# Minibinder mutations against a DUF2808 domain-containing protein

The target is a DUF2808 domain-containing protein from Candidatus Atelocyanobacterium thalassa.

Target sequence: MTGSIFLIGSSLISLNVGDHITLFNKSPRLIESITSLSQVKADNAAYYFTVATPLDAGAPLQKLVLQQIKGVDKIQFDLNQTVAFIGKTISPESNLFISKVKKNLDNNKISIVFEPSIRPGQTFTIIMKPTNNPTVGGNYQFGITVYPEGKHSQGLYIGAGTLNFHHHGNSFP

Starting binder: MSVFSFLLNDSPGGSPSQALIILVAFLFRVAQKHGSKPLQELAEELNKIKPEKITKKEFKKIKKKVKKKLEKQ

Predicted structure:
């Protein structure tokens, strides 16, 4: 069992029996990443990341870690304005309480802790408030890692949300 | 607008700050989905409000304005 944790695809991780390590049985998925305003230098944008947890996830989701992994500018966030809700941006269902938001200054990872945790089968959205949109247009990517509730939980990287920024205000479809 | 009951009706929980942020997010997405310039303009207008400064009474007024605007769409 121990070696499989370091060599794992998501399904094998979720068979965590007797190891004192809490894992997802089936991976949550990043299903949407969008910005409310895609123009460079905009100062009132919000970024939305939506994660679906499967009914057979096997554990509640307790923490999400966000890290910018691509983009010319480093985007800074006003962490005090971070909010979350159960549902998608077009179908919000209920409030989701965030008990803690912090940034690790060494690697710029932002950790968001949910209390209560998010039950299997729920879809949720986090809203991150940048201080400003980037000054340089282009492709920006945010890696997302999620952690189950429990002792010695291990993170599962579920992919990167992509946001695109441009110098013209043509974000309408 | 099957999803709007949470945001438009008097539901328990959540601060006015959080509710406004979620409502603005919703309006941007609906405006984008339907190509609605009036809803886009409303979302941008509401987005200028600092969420930490809004009261429950002010948010109720905003909900009524949004509901009326959506009924015209």
């Amino acid at each position: 069992m121990t070696g499989s944790i370091f060599l794992i695809g998501s399904s094998l991780i979720s068979l965590n029996v007797g190891d004192h390590i809490t894992l997802f049985n089936k991976s949550p998925r990043l299903i949407e990443s969008i910005t409310s305003l895609s123009q460079v230098k905009a100062d009132n944008a919000a970024y939305y990341f939506t994660v679906a947890t499967p009914l057979d996830a096997g554990a509640p989701l307790q923490k999400l870690v966000l890290q910018q992994i691509k983009g010319v500018d480093k985007i800074q966030f006003d962490l005090n304005q971070t909010v979350a809700f159960i549902g998608k941006t077009i179908s919000p269902e209920s409030n989701l309480f965030i008990s803690k938001v912090k940034k690790n200054l060494d690697n710029n990872k932002i950790s968001i802790v949910f209390e209560p945790s998010i039950r299997p089968g729920q879809t949720f959205t986090i809203i991150m408030k940048p201080t400003n949109n980037p000054t340089v247009g282009g492709n920006y990517q945010f890696g997302i890692t999620v952690y189950p509730e429990g002792k010695h939980s291990q993170g599962l990287y579920i992919g990167a949300g992509t946001l695109n920024f441009h110098h013209h205000g043509n974000s309408f479809p | 607008m099957s999803v709007f009951s949470f945001l438009l009706n008097d539901s328990p929980g959540g601060s006015p700050s959080q509710a406004l942020i979620i409502l603005v997010a919703f309006l941007f997405r609906v405006a984008q989905k339907h190509g609605s310039k009036p809803l886009q303009e409303l979302a941008e207008e509401l987005n200028k409000i600092k969420p930490e400064k809004i009261t429950k009474k002010e948010f109720k007024k905003i909900k009524k304005k949004v509901k009326k605007k959506l009924e015209k769409q």

Every structure and binding effect described here is predicted by computation, not measured.

## F6V+G14N+S36W

Binder Phe6 lies against the target stretch from Pro92 to Asn95, while binder loop residues Gly14 and Ser36 graze target Asn95 and Phe172, respectively. The variant ranks worse than the start and has no reliable pose. Valine may be too short to replace the ring, though the other mutations could contribute.

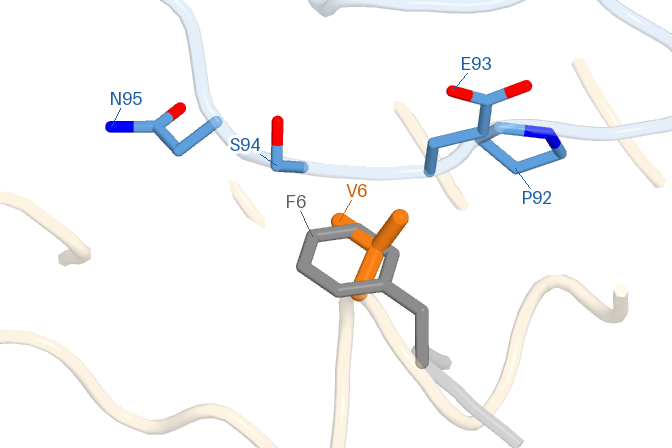
F6V beside target Pro92 to Asn95, with the old side chain gray, the new one orange and target residues blue. Dashes in these pictures mark polar contacts in a single prediction; only those that persist from model to model count as bonds in the text.

## A25L+F26W

In the binder's second helix, Ala25 touches target Tyr48, and Phe26 rests on target Ile90 and Pro92. Computed binding is essentially unchanged, so the starting design stays. Leu25 additionally reaches target Phe85, Thr89 and Ile127, and Trp26 hydrogen-bonds to the target's Ile90 backbone, but these extra contacts bring no net gain.

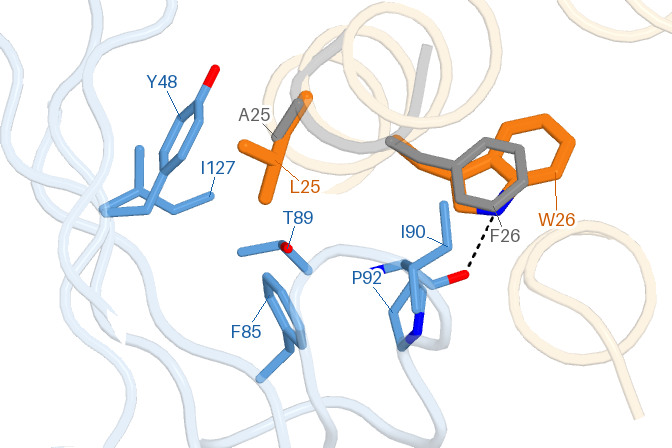
A25L and F26W with target Tyr48, Phe85, Ile90, Pro92 and Ile127.

## V3P+A25V+Q40R

Binder Val3, in the N-terminal loop, meets target Ser91 and Pro92; Ala25 meets target Tyr48; and Gln40, in the third helix, meets target Phe172. Computed binding goes up sharply, making this the best design so far.

Pro3 and Arg40 keep the same partners, while Val25 adds target Thr89 and Ile127. Elsewhere, binder Ser11 gains a backbone hydrogen bond to target Asn95. Valine may fill a small hydrophobic space, proline may stiffen the loop, and arginine can stack on an aromatic ring, but their contributions cannot be separated.

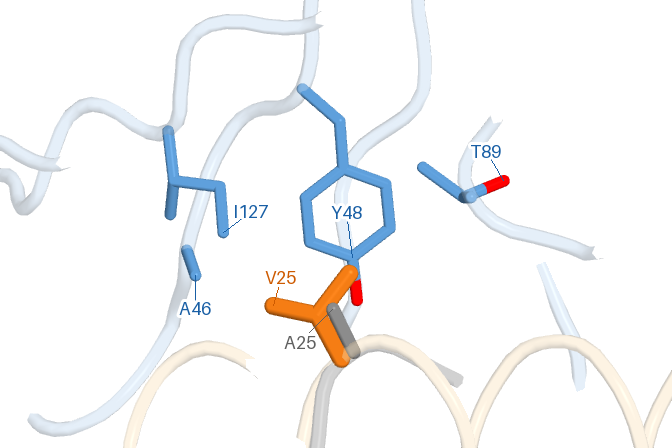
A25V with target Ala46, Tyr48, Thr89 and Ile127.

## F6T+V25Y

Binder Phe6, in the first helix, covers target Pro92 to Asn95, and Val25 sits against target Tyr48, Thr89 and Ile127. The calculation strongly disfavors the pair and finds no dependable binding mode. Threonine gives up a broad nonpolar surface, and tyrosine may crowd the space around position 25.

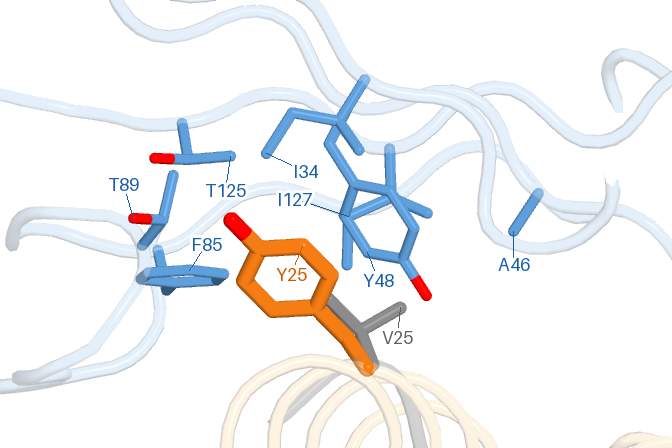
V25Y among target Tyr48, Phe85, Thr89 and Ile127.

## V25L+F26W+V30Y

Binder Val25 contacts target Tyr48, Thr89 and Ile127, Phe26 contacts target Ile90 and Pro92, and Val30 also touches that Ile90. This variant ranks far worse than the best design so far.

Trp26 again bonds to the target's Ile90 backbone and Tyr30 keeps its partner, but Leu25 loses target Thr89 and the bond from binder Ser11 disappears. Leu25 with Trp26 is neutral in the starting design, so the cost may come from adding Tyr30 or from giving up Val25.

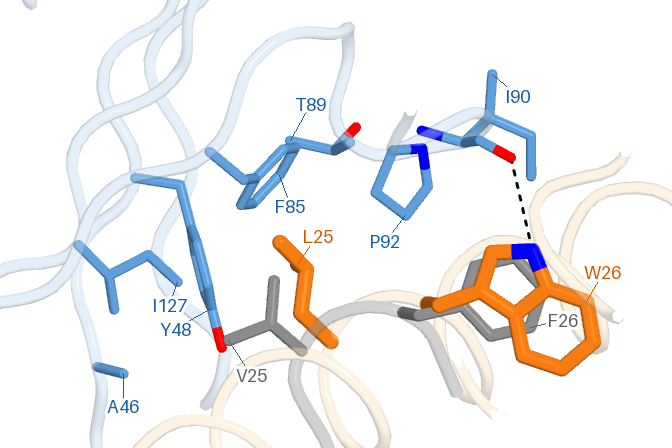
V25L and F26W with target Tyr48, Thr89, Ile90, Pro92 and Ile127.

## P12G+I22H+V25R

Binder Pro12 brushes target Asn95, Ile22 lies on target Val83 and Phe85, and Val25 adjoins target Tyr48, Thr89 and Ile127. Computed binding drops steeply, leaving no trustworthy pose. Histidine and arginine put polar groups on a largely hydrophobic patch, where shedding water is probably costly.

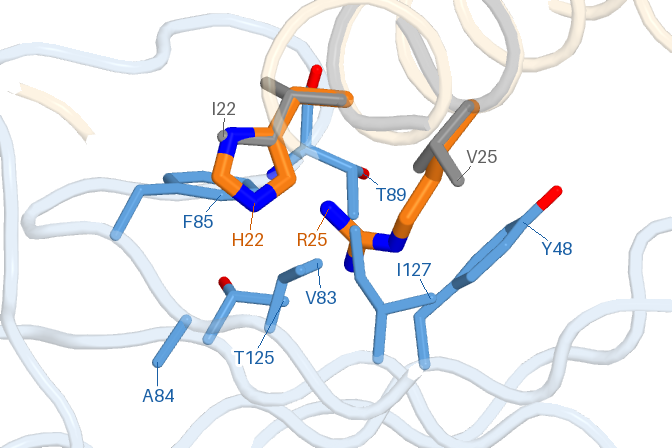
I22H and V25R laid onto the earlier design's pose, near target Tyr48, Val83, Phe85 and Ile127.

## P3M+L7M+R40L

Binder Pro3 and Leu7 both touch target Pro92, with Pro3 also reaching target Ser91, while Arg40 leans on target Phe172. The result ranks much worse, and its placement is uncertain. Flexible methionines may loosen the binder's N-terminal region, and leucine cannot make a cation–π interaction.

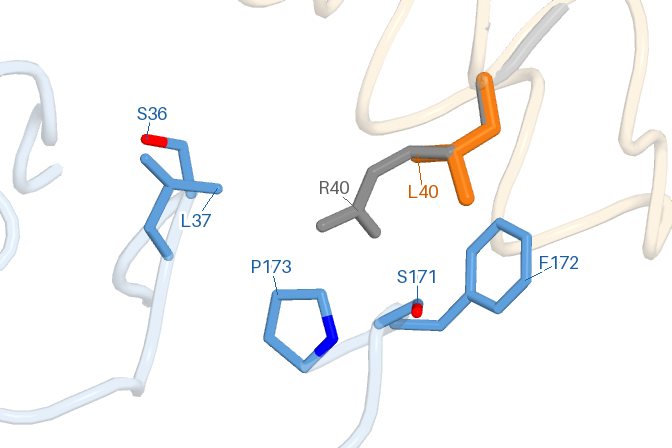
R40L laid onto the earlier design's pose, near target Leu37, Phe172 and Pro173.

## F6Y+I21Y+R29Q

Binder Phe6 spans target Pro92 to Asn95, and Ile21 contacts target Val83 and Ile127. Binder Arg29 forms a salt bridge with target Glu32 and a hydrogen bond with target Thr89. The combination is heavily disfavored by the calculation, with no convincing complex. Neutral glutamine cannot keep the salt bridge, and either tyrosine may be too bulky or polar.

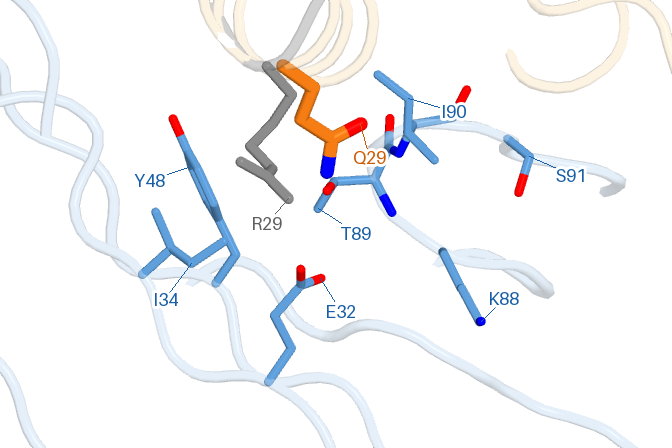
R29Q laid onto the earlier design's pose, near target Glu32, Ile34, Tyr48 and Thr89.

## P12T+G14F+F26I

Binder loop residues Pro12 and Gly14 only skim target Asn95, and Phe26 rests on target Ile90 and Pro92. Computed binding goes up, and all three mutations are carried forward.

Thr12 makes a backbone hydrogen bond to target Asn95, replacing the one from binder Ser11, and Phe14 settles against the same residue. Ile26 retains only target Pro92. Unlike proline, threonine has a backbone NH, which may help the loop engage; the smaller residue at 26 may also ease the helix's fit.

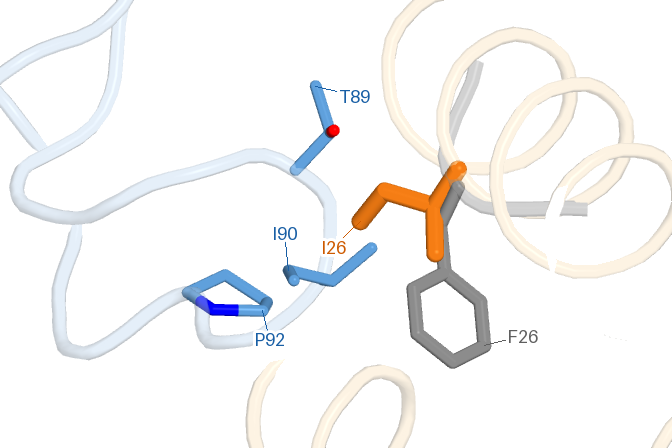
F26I beside target Thr89, Ile90 and Pro92.

## F6S+V25W+P51H

Binder Phe6 now touches target Phe85, Pro92 and Ser94, Val25 touches target Tyr48 and Ile127, and loop residue Pro51 grazes target Gln81. The variant ranks far worse and cannot be placed reliably. Like F6T+V25Y, it pairs a lost ring at 6 with a bulky one at 25, so either could be responsible.

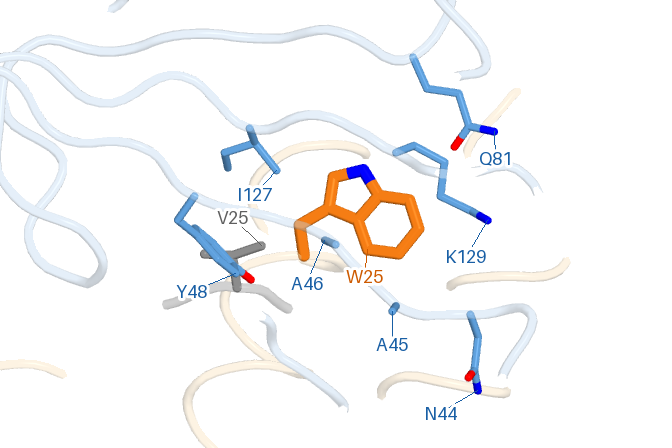
V25W near target Ala46, Tyr48, Ile127 and Lys129.

## F14L+I21M

Binder Phe14 lies against target Asn95, and Ile21, in the second helix, against target Gln81, Val83 and Lys129. Computed binding falls a long way, and no credible pose emerges. Both mutations remain hydrophobic, suggesting that shape matters: methionine, for instance, lacks isoleucine's rigid branching.

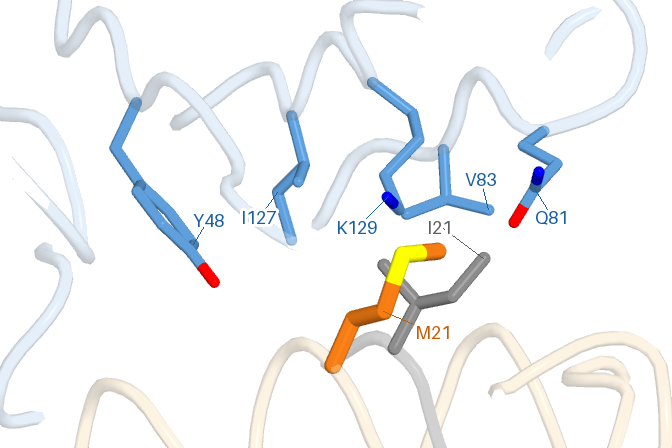
I21M with target Gln81, Val83, Ile127 and Lys129.

## F14I+I21Y

The same binder residues change: Phe14 beside target Asn95, and Ile21 beside target Gln81, Val83 and Lys129. The calculation strongly disfavors this pair too, leaving its pose unresolved. Tyrosine may not fit where isoleucine does, although Ile14 could also disturb the loop.

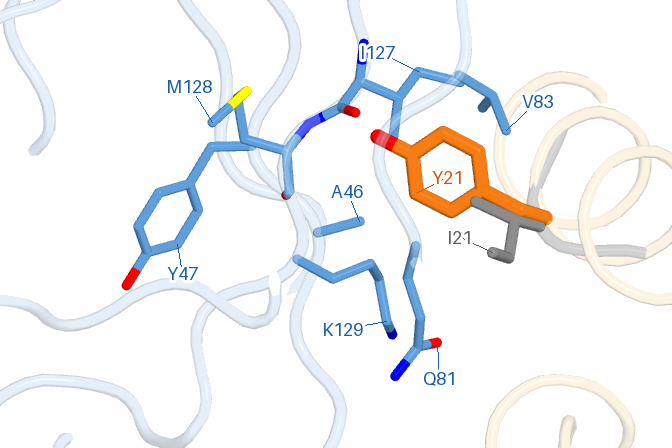
I21Y laid onto the earlier design's pose, near target Gln81, Val83, Ile127 and Lys129.

## F6L+Q32L+R40Y

Binder Phe6 contacts target Phe85, Pro92 and Ser94. Binder Gln32 and Arg40 both meet target Phe172, and Gln32 also meets target Pro173. The variant ranks worse.

Leu6 touches only target Pro92 and Glu93, Leu32 keeps only target Pro173, and Tyr40 stays on target Phe172. Binder Phe14 spreads onto target Phe85 and Ser94, but apparently does not make up for the thinner coverage by the leucines or the lost charge at 40.

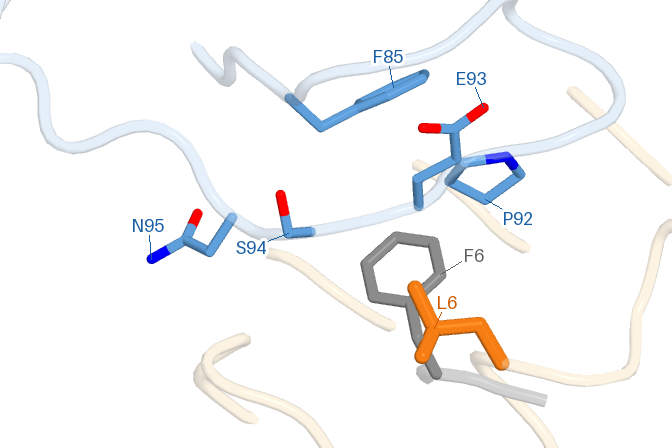
F6L with target Phe85 and Pro92 to Asn95.

## T12S+R29L+R40N

Binder Thr12 bonds through its backbone to target Asn95, Arg29 pairs with target Glu32, and Arg40 rests on target Phe172. Computed binding goes down sharply, with no well-defined complex. Serine can in principle keep a backbone bond, so the lost arginines are likelier causes, especially the salt bridge at 29.

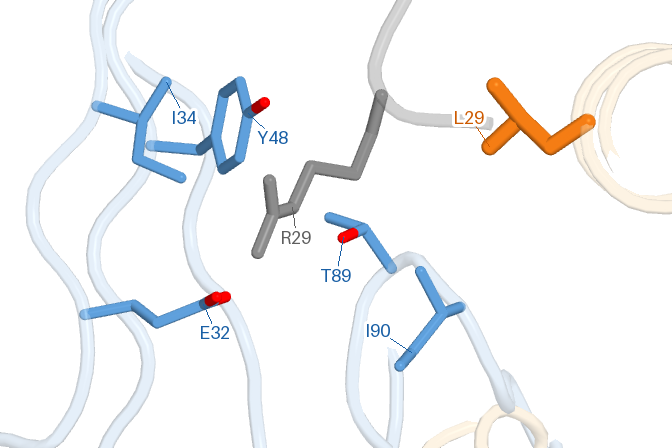
R29L laid onto the earlier design's pose, near target Glu32, Ile34 and Thr89.

## F14L+I26V

Binder Phe14 touches target Asn95, and Ile26 touches target Pro92. The calculation favors this variant, which becomes the best design so far.

Both smaller residues keep their partners, and binder Phe6 loses target Phe85, so the contacts do not explain the gain. Leu14 is acceptable here, which suggests that Met21 is the main problem in F14L+I21M.

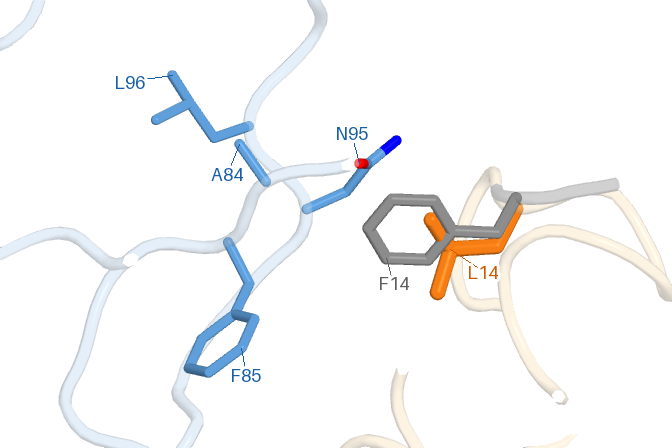
F14L near target Ala84, Phe85, Asn95 and Leu96.

## F6L+L14T+N47H

Binder Phe6 covers target Pro92 to Asn95, Leu14 adjoins that Asn95, and Asn47, in the third helix, hydrogen-bonds to the backbone of target Asn44. The variant ranks much worse and lacks a reliable pose. It probably weakens the grip around target Asn95, and histidine may not reproduce asparagine's bond.

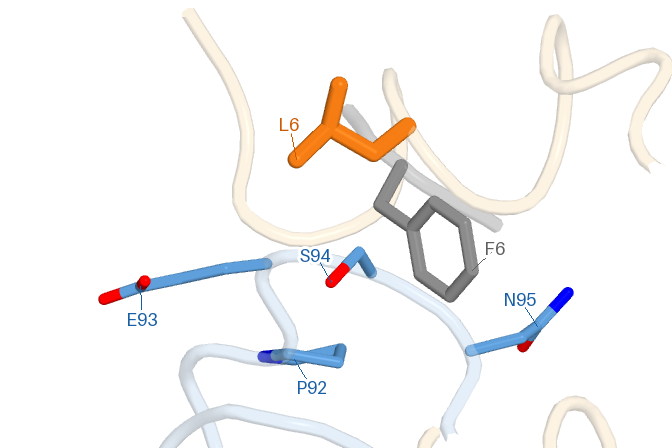
F6L beside target Pro92, Glu93, Ser94 and Asn95.

## The resulting design and the target's preferences

The best design overall comes from F14L+I26V and carries V3P+P12T+G14L+A25V+F26V+Q40R relative to the start. It ranks far better than the starting binder, and its interface is predicted with confidence.

Final binder: MSPFSFLLNDSTGLSPSQALIILVVVLFRVAQKHGSKPLRELAEELNKIKPEKITKKEFKKIKKKVKKKLEKQ

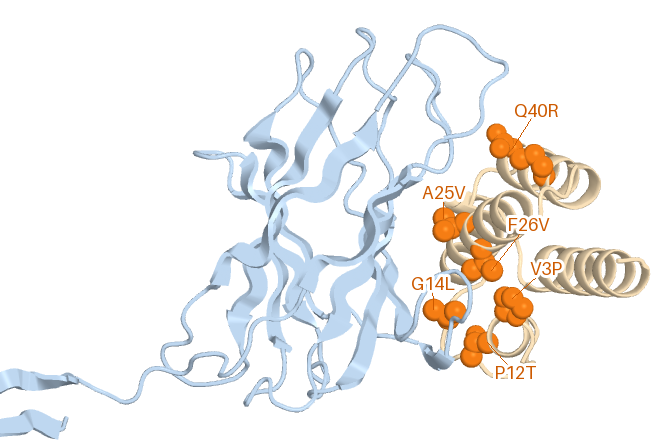
The whole final complex, with the target pale blue, the binder pale orange and side chains that differ from the start as orange spheres.

The predictions favor compact, branched hydrophobic residues along the binder's second helix. Ile21, Ile22 and Val25 cover the target patch formed by Tyr48, Val83, Phe85 and Ile127, and Val26 meets target Pro92. Binder Arg29 supplies the positive charge opposite target Glu32.

Beside this core, the predictions favor Phe6 across target Pro92 to Asn95, with Pro3 near target Ile90. The binder loop holds target Asn95 through Leu14 and a backbone hydrogen bond, finally made by Gly13. Binder Phe28 on target Leu37, Arg40 on target Phe172, and the bonds from Gln32 and Asn47 to the target backbone complete the interface.

Every variant that replaces binder Phe6, Ile21, Arg29 or Arg40 ranks worse, as does every one with an aromatic or charged residue at 25. These mutations always come with others, so their individual costs are inferred. The calculations favor a close fit over added bulk, and extra contacts alone do not reliably raise predicted binding.